Engineer: The target is a bacterial ABM domain-containing protein, possibly just one domain of it, and the site is a patch of helices and loops. The binder is a nanobody, numbered sequentially rather than by an antibody scheme.

Target: MIITVARVTDLDRFLEIFRTLGAEKRGEHGCRSARVYIDPDDAQRVWSIFDWDEKDYAGFLLDPEIPAIARQLALQGPPVHVDAAIELEA

Starting nanobody: QVKLQQSGGGLVQPGGSLRLSCAASESISGISLRGWYRQAPGNQRELVATITVDGSTKYADSVKGRFTISRDNAKNTVYLQMNNLEPGDTAVYYCNLRVAKDFLFQEDYWGQGTQVTVSS

Here is the predicted structure of the unmutated complex.
């Protein structure tokens, strides 16, 4: 599971590219699903949750086509990869 | 700043073998990919082989079964073993280090290039 947080300057533009060009590249790199949450306290902050293995995500970040797609996402800055502070069975 | 120093290459007859080496000036932390590219005169630079930090490899179809990429992490060095060389393998070979910081920024470092000539 991969979780990222980013700020966007244009949410509609972000979602357009995320669901089109972004989805194509994620699929090429083994991403199984994606969910986008809008931060309840900041409409420009998006949380993206991916069903994605860490190895495949690393391959995605190294894909030479990604920077050109990322520049279309209306990002205010680089997404932050979020790690779990704790993992529990219950 | 990371520097890549290549060695190997040269002139060889068809069917011969060569081994290219590419030493990085320091160990590389983070998400990275090492590789070899080649460029013949009048052509675009093309991917030959890549190797990930965990040792997974990828090859261009034109070299599969003949070329092998490997790495020695203790020496910060990657190798390209080229067997059964053909005239079509004649090119300048460049090693590459790609580092990804995030979605927005990748950095590529290139070696100086090494001529490989396969002549009948």
């Amino acid at each position: 599971m991969i979780i990222t947080v980013a700020r966007v300057t244009d949410l509609d533009r972000f979602l357009e590219i995320f669901r089109t060009l972004g989805a194509e590249k994620r699929g090429e790199h083994g991403c199984r699903s994606a969910r986008v949450y809008i931060d309840p306290d900041d409409a420009q902050r998006v949380w993206s949750i991916f069903d994605w293995d860490e190895k495949d995500y690393a391959g995605f970040l190294l894909d030479p086509e990604i920077p050109a797609i990322a520049r279309q996402l209306a990002l205010q800055g680089p997404p932050v990869h979020v790690d779990a502070a704790i993992e529990l069975e219950a | 700043q990371v520097k890549l120093q290549q060695s190997g290459g040269g002139l060889v007859q068809p069917g011969g073998s060569l081994r290219l080496s590419c030493a990085a000036s320091e160990s590389i932390s983070g998400i990275s990919l090492r590789g070899w590219y080649r460029q013949a005169p009048g052509n675009q630079r093309e991917l030959v082989a890549t190797i990930t930090v965990d040792g997974s490899t990828k090859y261009a179809d034109s070299v599969k079964g003949r070329f092998t990429i490997s790495r020695d992490n203790a020496k910060n060095t990657v190798y390209l073993q080229m067997n059964n060389l053909e005239p079509g393998d004649t090119a300048v070979y460049y090693c590459n280090l790609r580092v990804a910081k995030d979605f927005l920024f990748q950095e590529d470092y290139w070696g100086q290039g090494t001529q490989v000539t396969v002549s009948s």

How do they meet?

Analyst: Every structure and binding effect here is predicted by computation, not measured in a laboratory. The binder's CDR1 residues Ile31 and Leu33 rest on target Leu62. Its CDR3 covers a largely nonpolar surface including target Phe60, Leu61, Ala70, Pro78 and Pro79, while binder Arg98 and Gln106 hydrogen-bond to the target backbone.

Engineer: Round 1 is S32N+D102G. Ser32 grazes target Leu62, and Asp102 lies against target Pro78. What happens?

Analyst: The pair ranks far higher and becomes the incumbent. Asn32 still grazes Leu62, and Gly102 brushes target Leu61 and Pro79. Binder Phe103 gains target Thr4 and Phe50, while binder Leu104 trades target Ala70 and Leu75 for Phe60. Glycine's flexibility may let CDR3 resettle, though neither edit is tested alone.

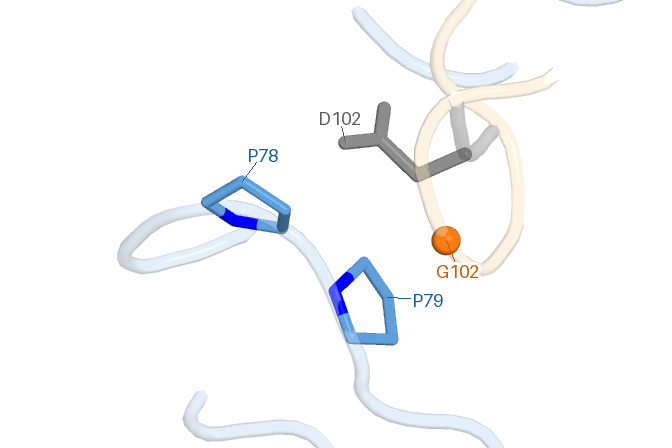
D102G beside target Pro78 and Pro79, with the old side chain gray, the new one orange and target residues blue. Only one of the repeated predictions is pictured each time, with dashes for its possible hydrogen bonds; a bond that most other predictions lack is treated as absent in the text.

Engineer: Round 2 is I31F+R98M+F105I. Ile31 touches target Ala58 and Leu62, Arg98 hydrogen-bonds to that leucine's backbone, and Phe105 covers target Gly77 through Pro79.

Analyst: It comes out far behind in the prediction, with no reliable placement on the target. Methionine cannot make arginine's side-chain hydrogen bond, which is one possible cost.

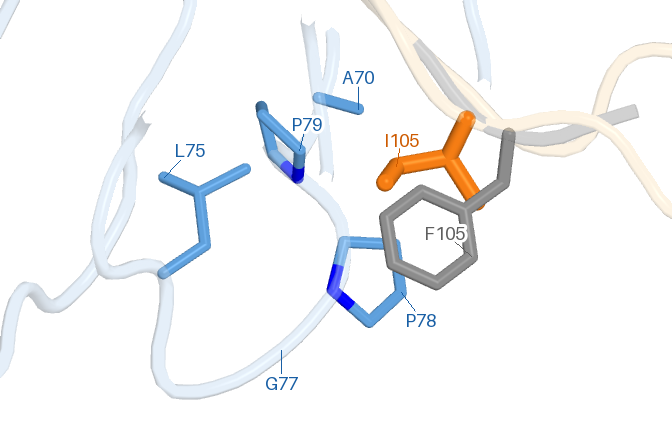
F105I near target Gly77, Pro78 and Pro79.

Engineer: Round 3 tries N32Q+F103I. Asn32 skims target Leu62. Phe103 contacts target Thr4, Phe50, Tyr57, Phe60, Leu61 and Pro79, and shares a backbone hydrogen bond with that proline.

Analyst: This is predicted to be strongly deleterious, and the pose is uncertain. Isoleucine may not fill the ring's space in this loop arrangement, but Gln32 could also contribute.

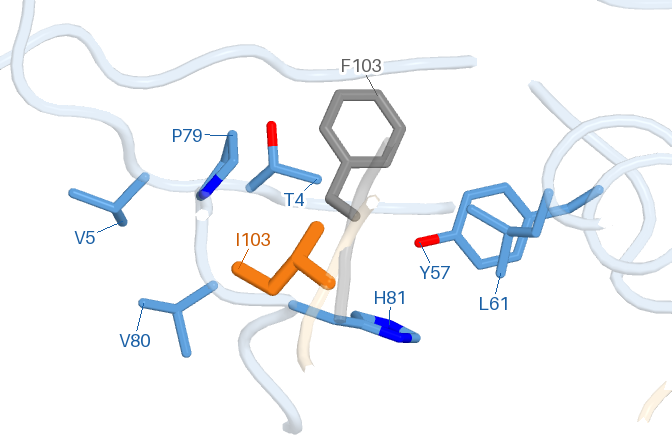
F103I, laid onto the incumbent's pose, near target Thr4, Tyr57, Leu61 and Pro79.

Engineer: What about round 4, I31T+F105Y+Q106V? Ile31 meets target Ala58 and Leu62, Phe105 lies over target Pro78, and Gln106 hydrogen-bonds to the backbone of target Leu61 and Asp63.

Analyst: It ranks far lower, without a dependable pose. Valine has no side-chain amide for hydrogen bonding, and threonine brings a hydroxyl to a nonpolar contact. Either might hurt.

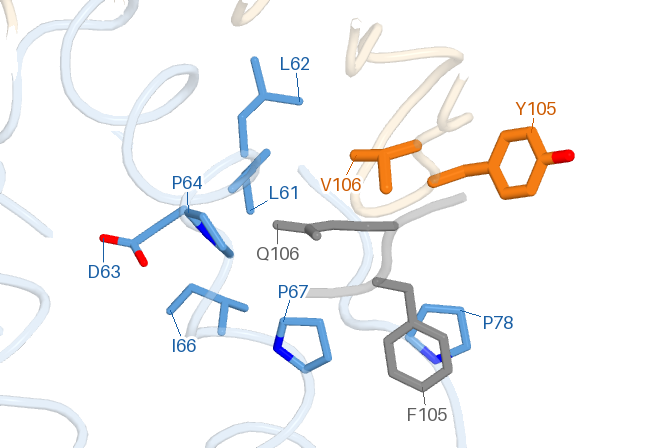
Q106V and F105Y with target Leu61, Asp63, Pro67 and Pro78.

Engineer: Round 5 is I31V+G102D, shortening the side chain on target Ala58 and Leu62 and restoring aspartate where glycine brushes target Leu61 and Pro79.

Analyst: The variant falls far behind, and the prediction cannot place it reliably. That fits aspartate suiting this loop poorly, although the methyl group lost at binder position 31 may matter too.

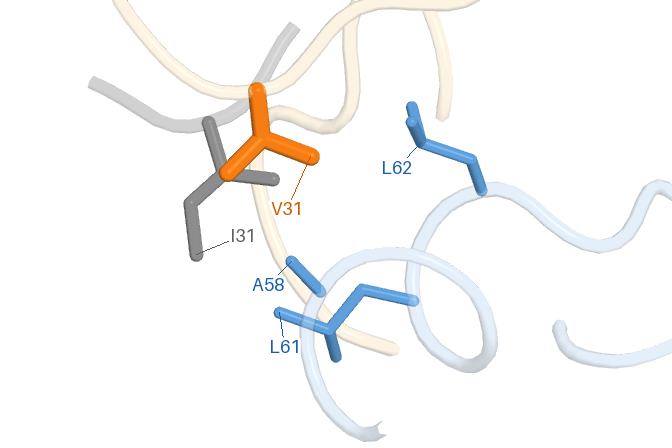
I31V beside target Ala58, Leu61 and Leu62.

Engineer: Round 6 brings N32V+L104F+F105P. Asn32 grazes target Leu62, Leu104 sits against target Phe60 and Ile66, and Phe105 spans target Gly77 through Pro79.

Analyst: Together they are predicted to be heavily deleterious, leaving no trustworthy pose. Proline restricts the backbone and phenylalanine adds bulk next door, so CDR3 may lose its fit.

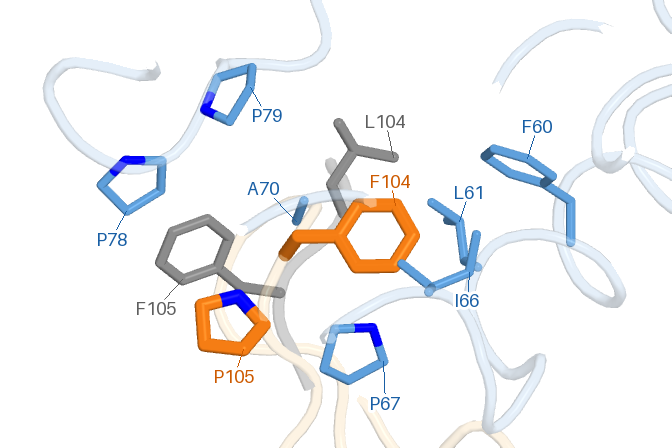
L104F and F105P, laid onto the incumbent's pose, near target Phe60, Ile66 and Pro78.

Engineer: Round 7 pairs I31L+Q106V. Ile31 leans on target Ala58 and Leu62, and Gln106 bonds to the backbone of target Leu61 and Asp63.

Analyst: This ranks far lower, with its placement unresolved. Both variants carrying Val106 fare badly, suggesting that glutamine's hydrogen bonds matter, but both also replace binder Ile31.

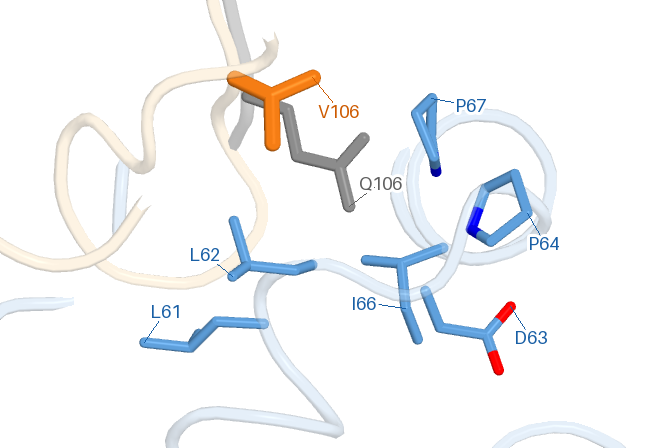
Q106V beside target Leu61, Leu62, Asp63 and Pro67.

Engineer: Round 8 is L33I+S56F+A100P. Leu33 touches target Leu62, Ala100 touches target Leu61, and Ser56 in CDR2 has no consistent partner.

Analyst: The incumbent stays far ahead. The variant has no reliable pose, so contacts cannot explain why, though proline might distort CDR3.

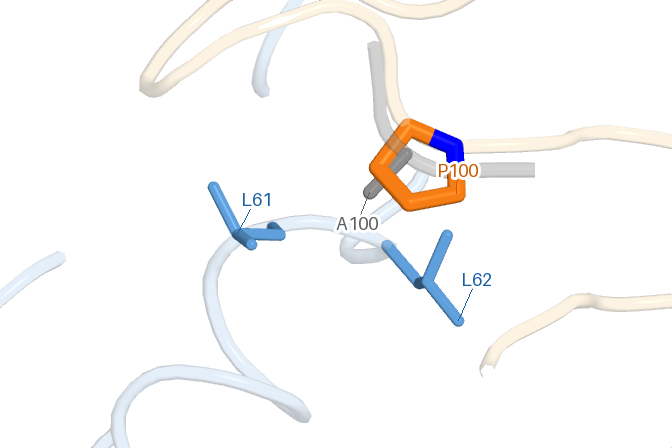
A100P next to target Leu61 and Leu62.

Engineer: Round 9 tries K101R+G102N+F103I. Lys101 makes no steady contact, Gly102 brushes target Leu61 and Pro79, and Phe103 sits among target residues including Phe50, Tyr57 and Phe60.

Analyst: It comes out ahead in the prediction, and all three edits enter the incumbent. Arg101 still lacks a partner, and Asn102 rests on target Pro78. Ile103 contacts target Phe60, Leu61, Ile66, Ala70 and Pro79, while binder Leu104 shifts to target Ala70 and Arg71. F103I also appears in the much lower-ranked round 3, so context seems important. Its new neighbors may help seat isoleucine in this hydrophobic patch.

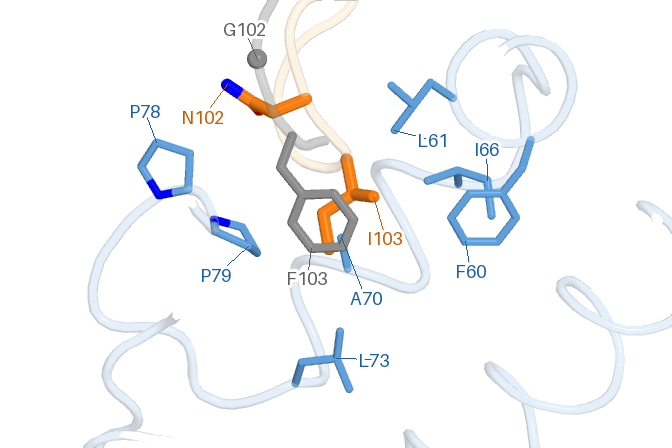
F103I and G102N near target Phe60, Ile66, Ala70 and Pro78, with the earlier binder laid onto the variant's pose.

Engineer: Round 10 is I31K+N32L+I103V. Ile31 contacts target Ala58 and Leu62, Asn32 skims that leucine, and Ile103 occupies the patch around target Phe60.

Analyst: The set ranks far lower. Lys31 loses Ala58 and, like Leu32, only grazes Leu62. Val103 keeps most of its patch but loses target Leu61. Thinner hydrophobic packing at both places is a plausible cause.

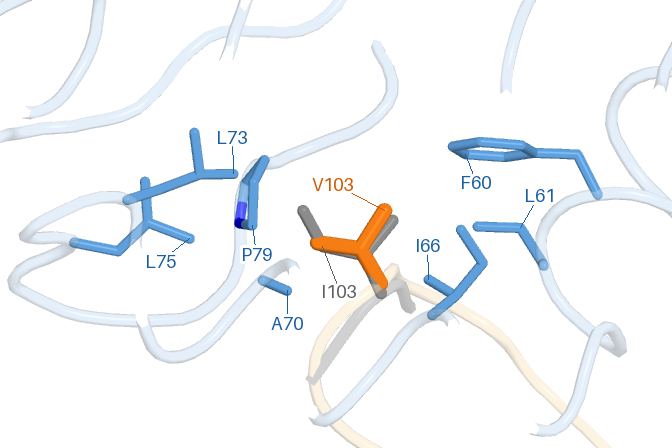
I103V among target Phe60, Leu61, Ile66 and Ala70.

Engineer: And round 11, S56D+F105D? Ser56 has no steady contact, and Phe105 now touches only target Pro78.

Analyst: The pair is predicted to be beneficial and is carried forward. Asp56 forms a salt bridge with target Lys55, while Asp105 has no consistent target contact. The charge pairing is a likely contributor, and the ring seems dispensable here, but the two effects are not separated.

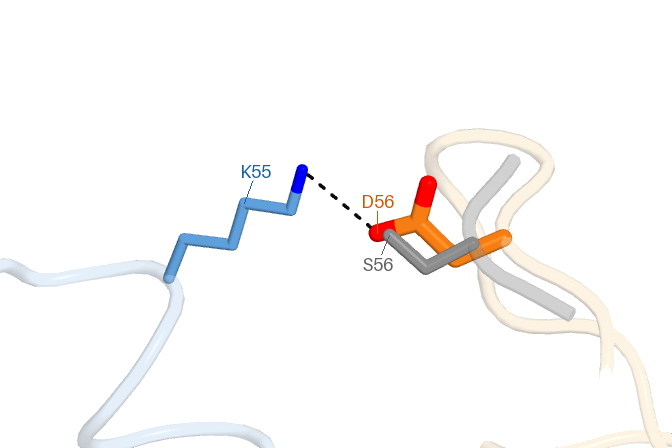
S56D beside target Lys55.

Engineer: Round 12 is D56Q+R98M+L104V. Asp56 pairs with target Lys55, Arg98 now simply rests on target Leu62, and Leu104 contacts target Ala70, Arg71, Leu75, Gly77 and Pro78.

Analyst: It comes out far behind. Gln56 hardly reaches Lys55, Met98 keeps Leu62, and Val104 retains only Pro78. Losing both the salt bridge and leucine's reach probably contributes.

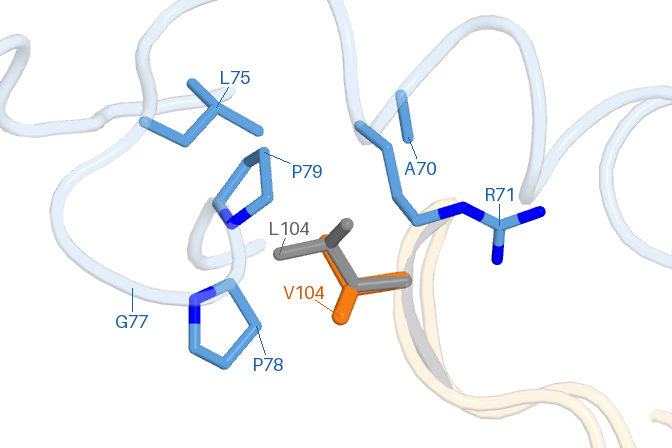
L104V with target Ala70, Arg71, Leu75 and Pro78.

Engineer: Round 13 combines D56G+A100Y. Asp56 bridges to target Lys55, and Ala100 lies against target Leu61 and Leu62.

Analyst: The predicted effect is strongly deleterious, and no convincing pose emerges. Glycine removes the charge, and tyrosine may be too large for alanine's space.

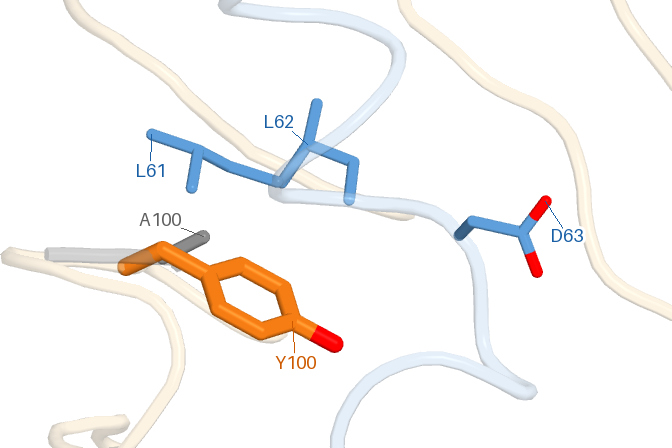
A100Y near target Leu61, Leu62 and Asp63.

Engineer: Round 14 is N32H+N102A. Asn32 lightly touches target Leu62, and Asn102 rests on target Pro78.

Analyst: This ranks far lower. Both replacements keep those contacts, although binder Leu104 loses target Arg71. So small a change does not readily explain the drop.

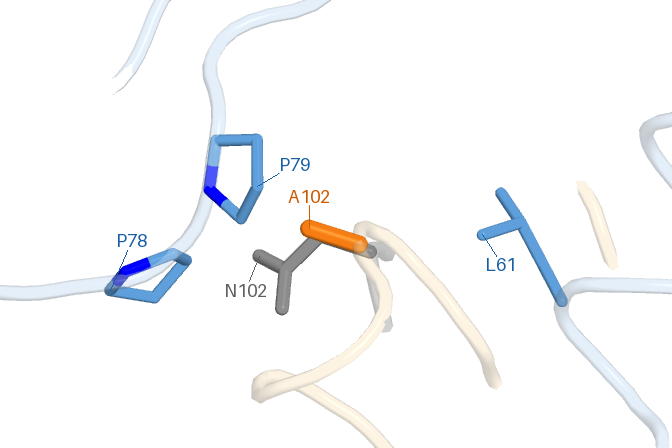
N102A beside target Leu61, Pro78 and Pro79.

Engineer: Round 15 tries D56L+R98Y, replacing the partner of target Lys55 and the arginine on target Leu62.

Analyst: The prediction puts it far behind. Tyr98 still meets Leu62, but Leu56 has no steady contact. Binder Gln106 also loses its bond to the backbone of target Asp63, and binder Leu104 loses target Arg71. The missing polar interactions may be the main cost.

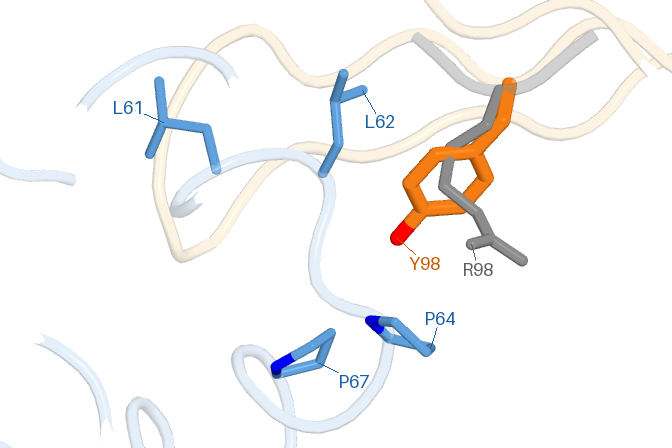
R98Y near target Leu62, Pro64 and Pro67.

Engineer: Round 16 is R98F+L104S. Arg98 leans on target Leu62, and Leu104 reaches from target Ala70 across to Pro78.

Analyst: These edits are predicted to be severely deleterious, with the pose left uncertain. Small, polar serine probably cannot replace leucine's packing, though Phe98 may share the blame.

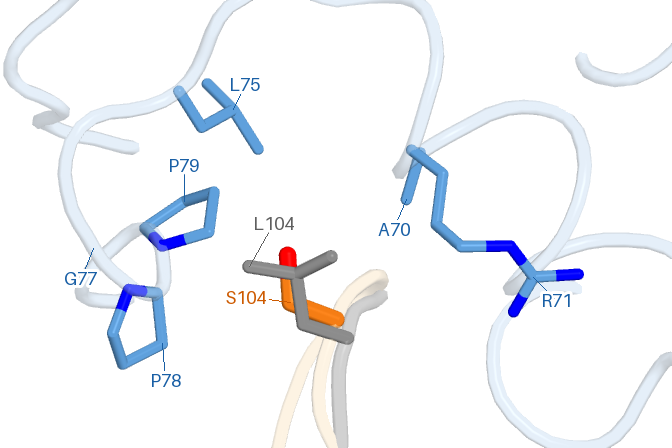
L104S among target Ala70, Arg71, Leu75 and Pro78.

Engineer: Round 17 is N102L+I103W. Asn102 touches target Pro78, and Ile103 contacts target Phe60, Ile66, Ala70, Leu75 and Pro79.

Analyst: It ranks far lower. Leu102 keeps Pro78, but Trp103 merely skims target Ala70 and Pro78, and binder Leu104 loses target Arg71, Leu75 and Gly77. Tryptophan may be too bulky to settle in, lifting its neighbor away.

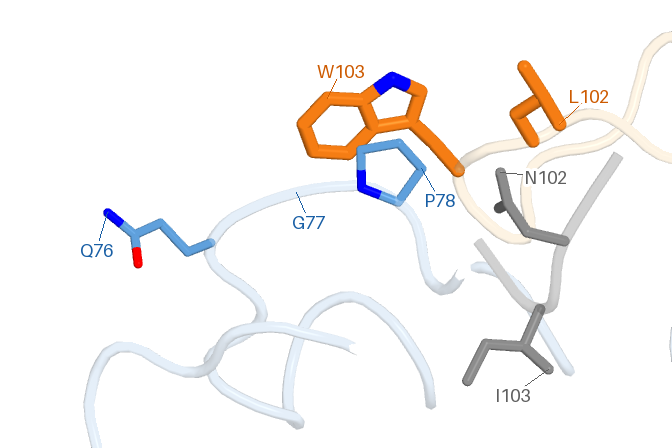
I103W and N102L near target Gln76, Gly77 and Pro78, with the earlier binder laid onto the variant's pose.

Engineer: Which design is best overall?

Analyst: The incumbent from round 11, which ranks far higher than the start and has a confidently predicted interface. Relative to the start, it carries S32N+S56D+K101R+D102N+F103I+F105D.

Final nanobody: QVKLQQSGGGLVQPGGSLRLSCAASESISGINLRGWYRQAPGNQRELVATITVDGDTKYADSVKGRFTISRDNAKNTVYLQMNNLEPGDTAVYYCNLRVARNILDQEDYWGQGTQVTVSS

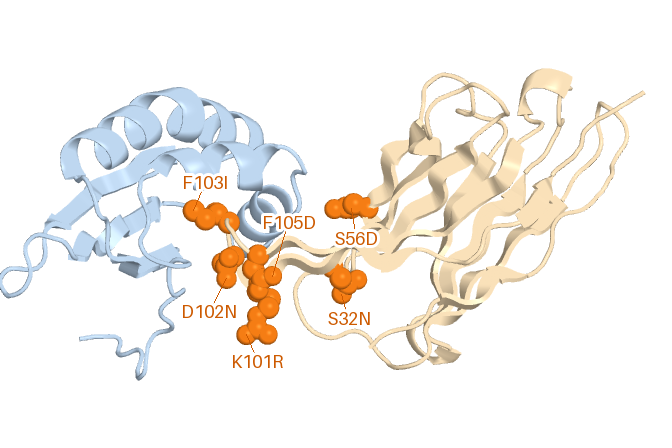
The final complex, with the target pale blue, the binder pale orange and side chains that differ from the start as orange spheres.

Engineer: What does this target want from a binder?

Analyst: The predictions favor medium-sized aliphatic side chains in CDR3, with Ile103 against target Phe60, Ile66 and Ala70, and Leu104 extending across target Arg71, Leu75 and Pro78. Around target Leu61 and Leu62, they favor nonpolar binder Ile31 and Leu33, a small Ala100, and keeping Arg98. The favored polar anchors are binder Gln106, whose amide suits the target backbone, and acidic Asp56 opposite target Lys55. Binder Asn32 and Asn102 stay, for less clear reasons.

The predictions disfavor shrinking binder position 104, putting tryptophan at 103, crowding 100, or removing either anchor. Every round combines edits, so these preferences are inferences, and a side chain's fit may change with its neighbors.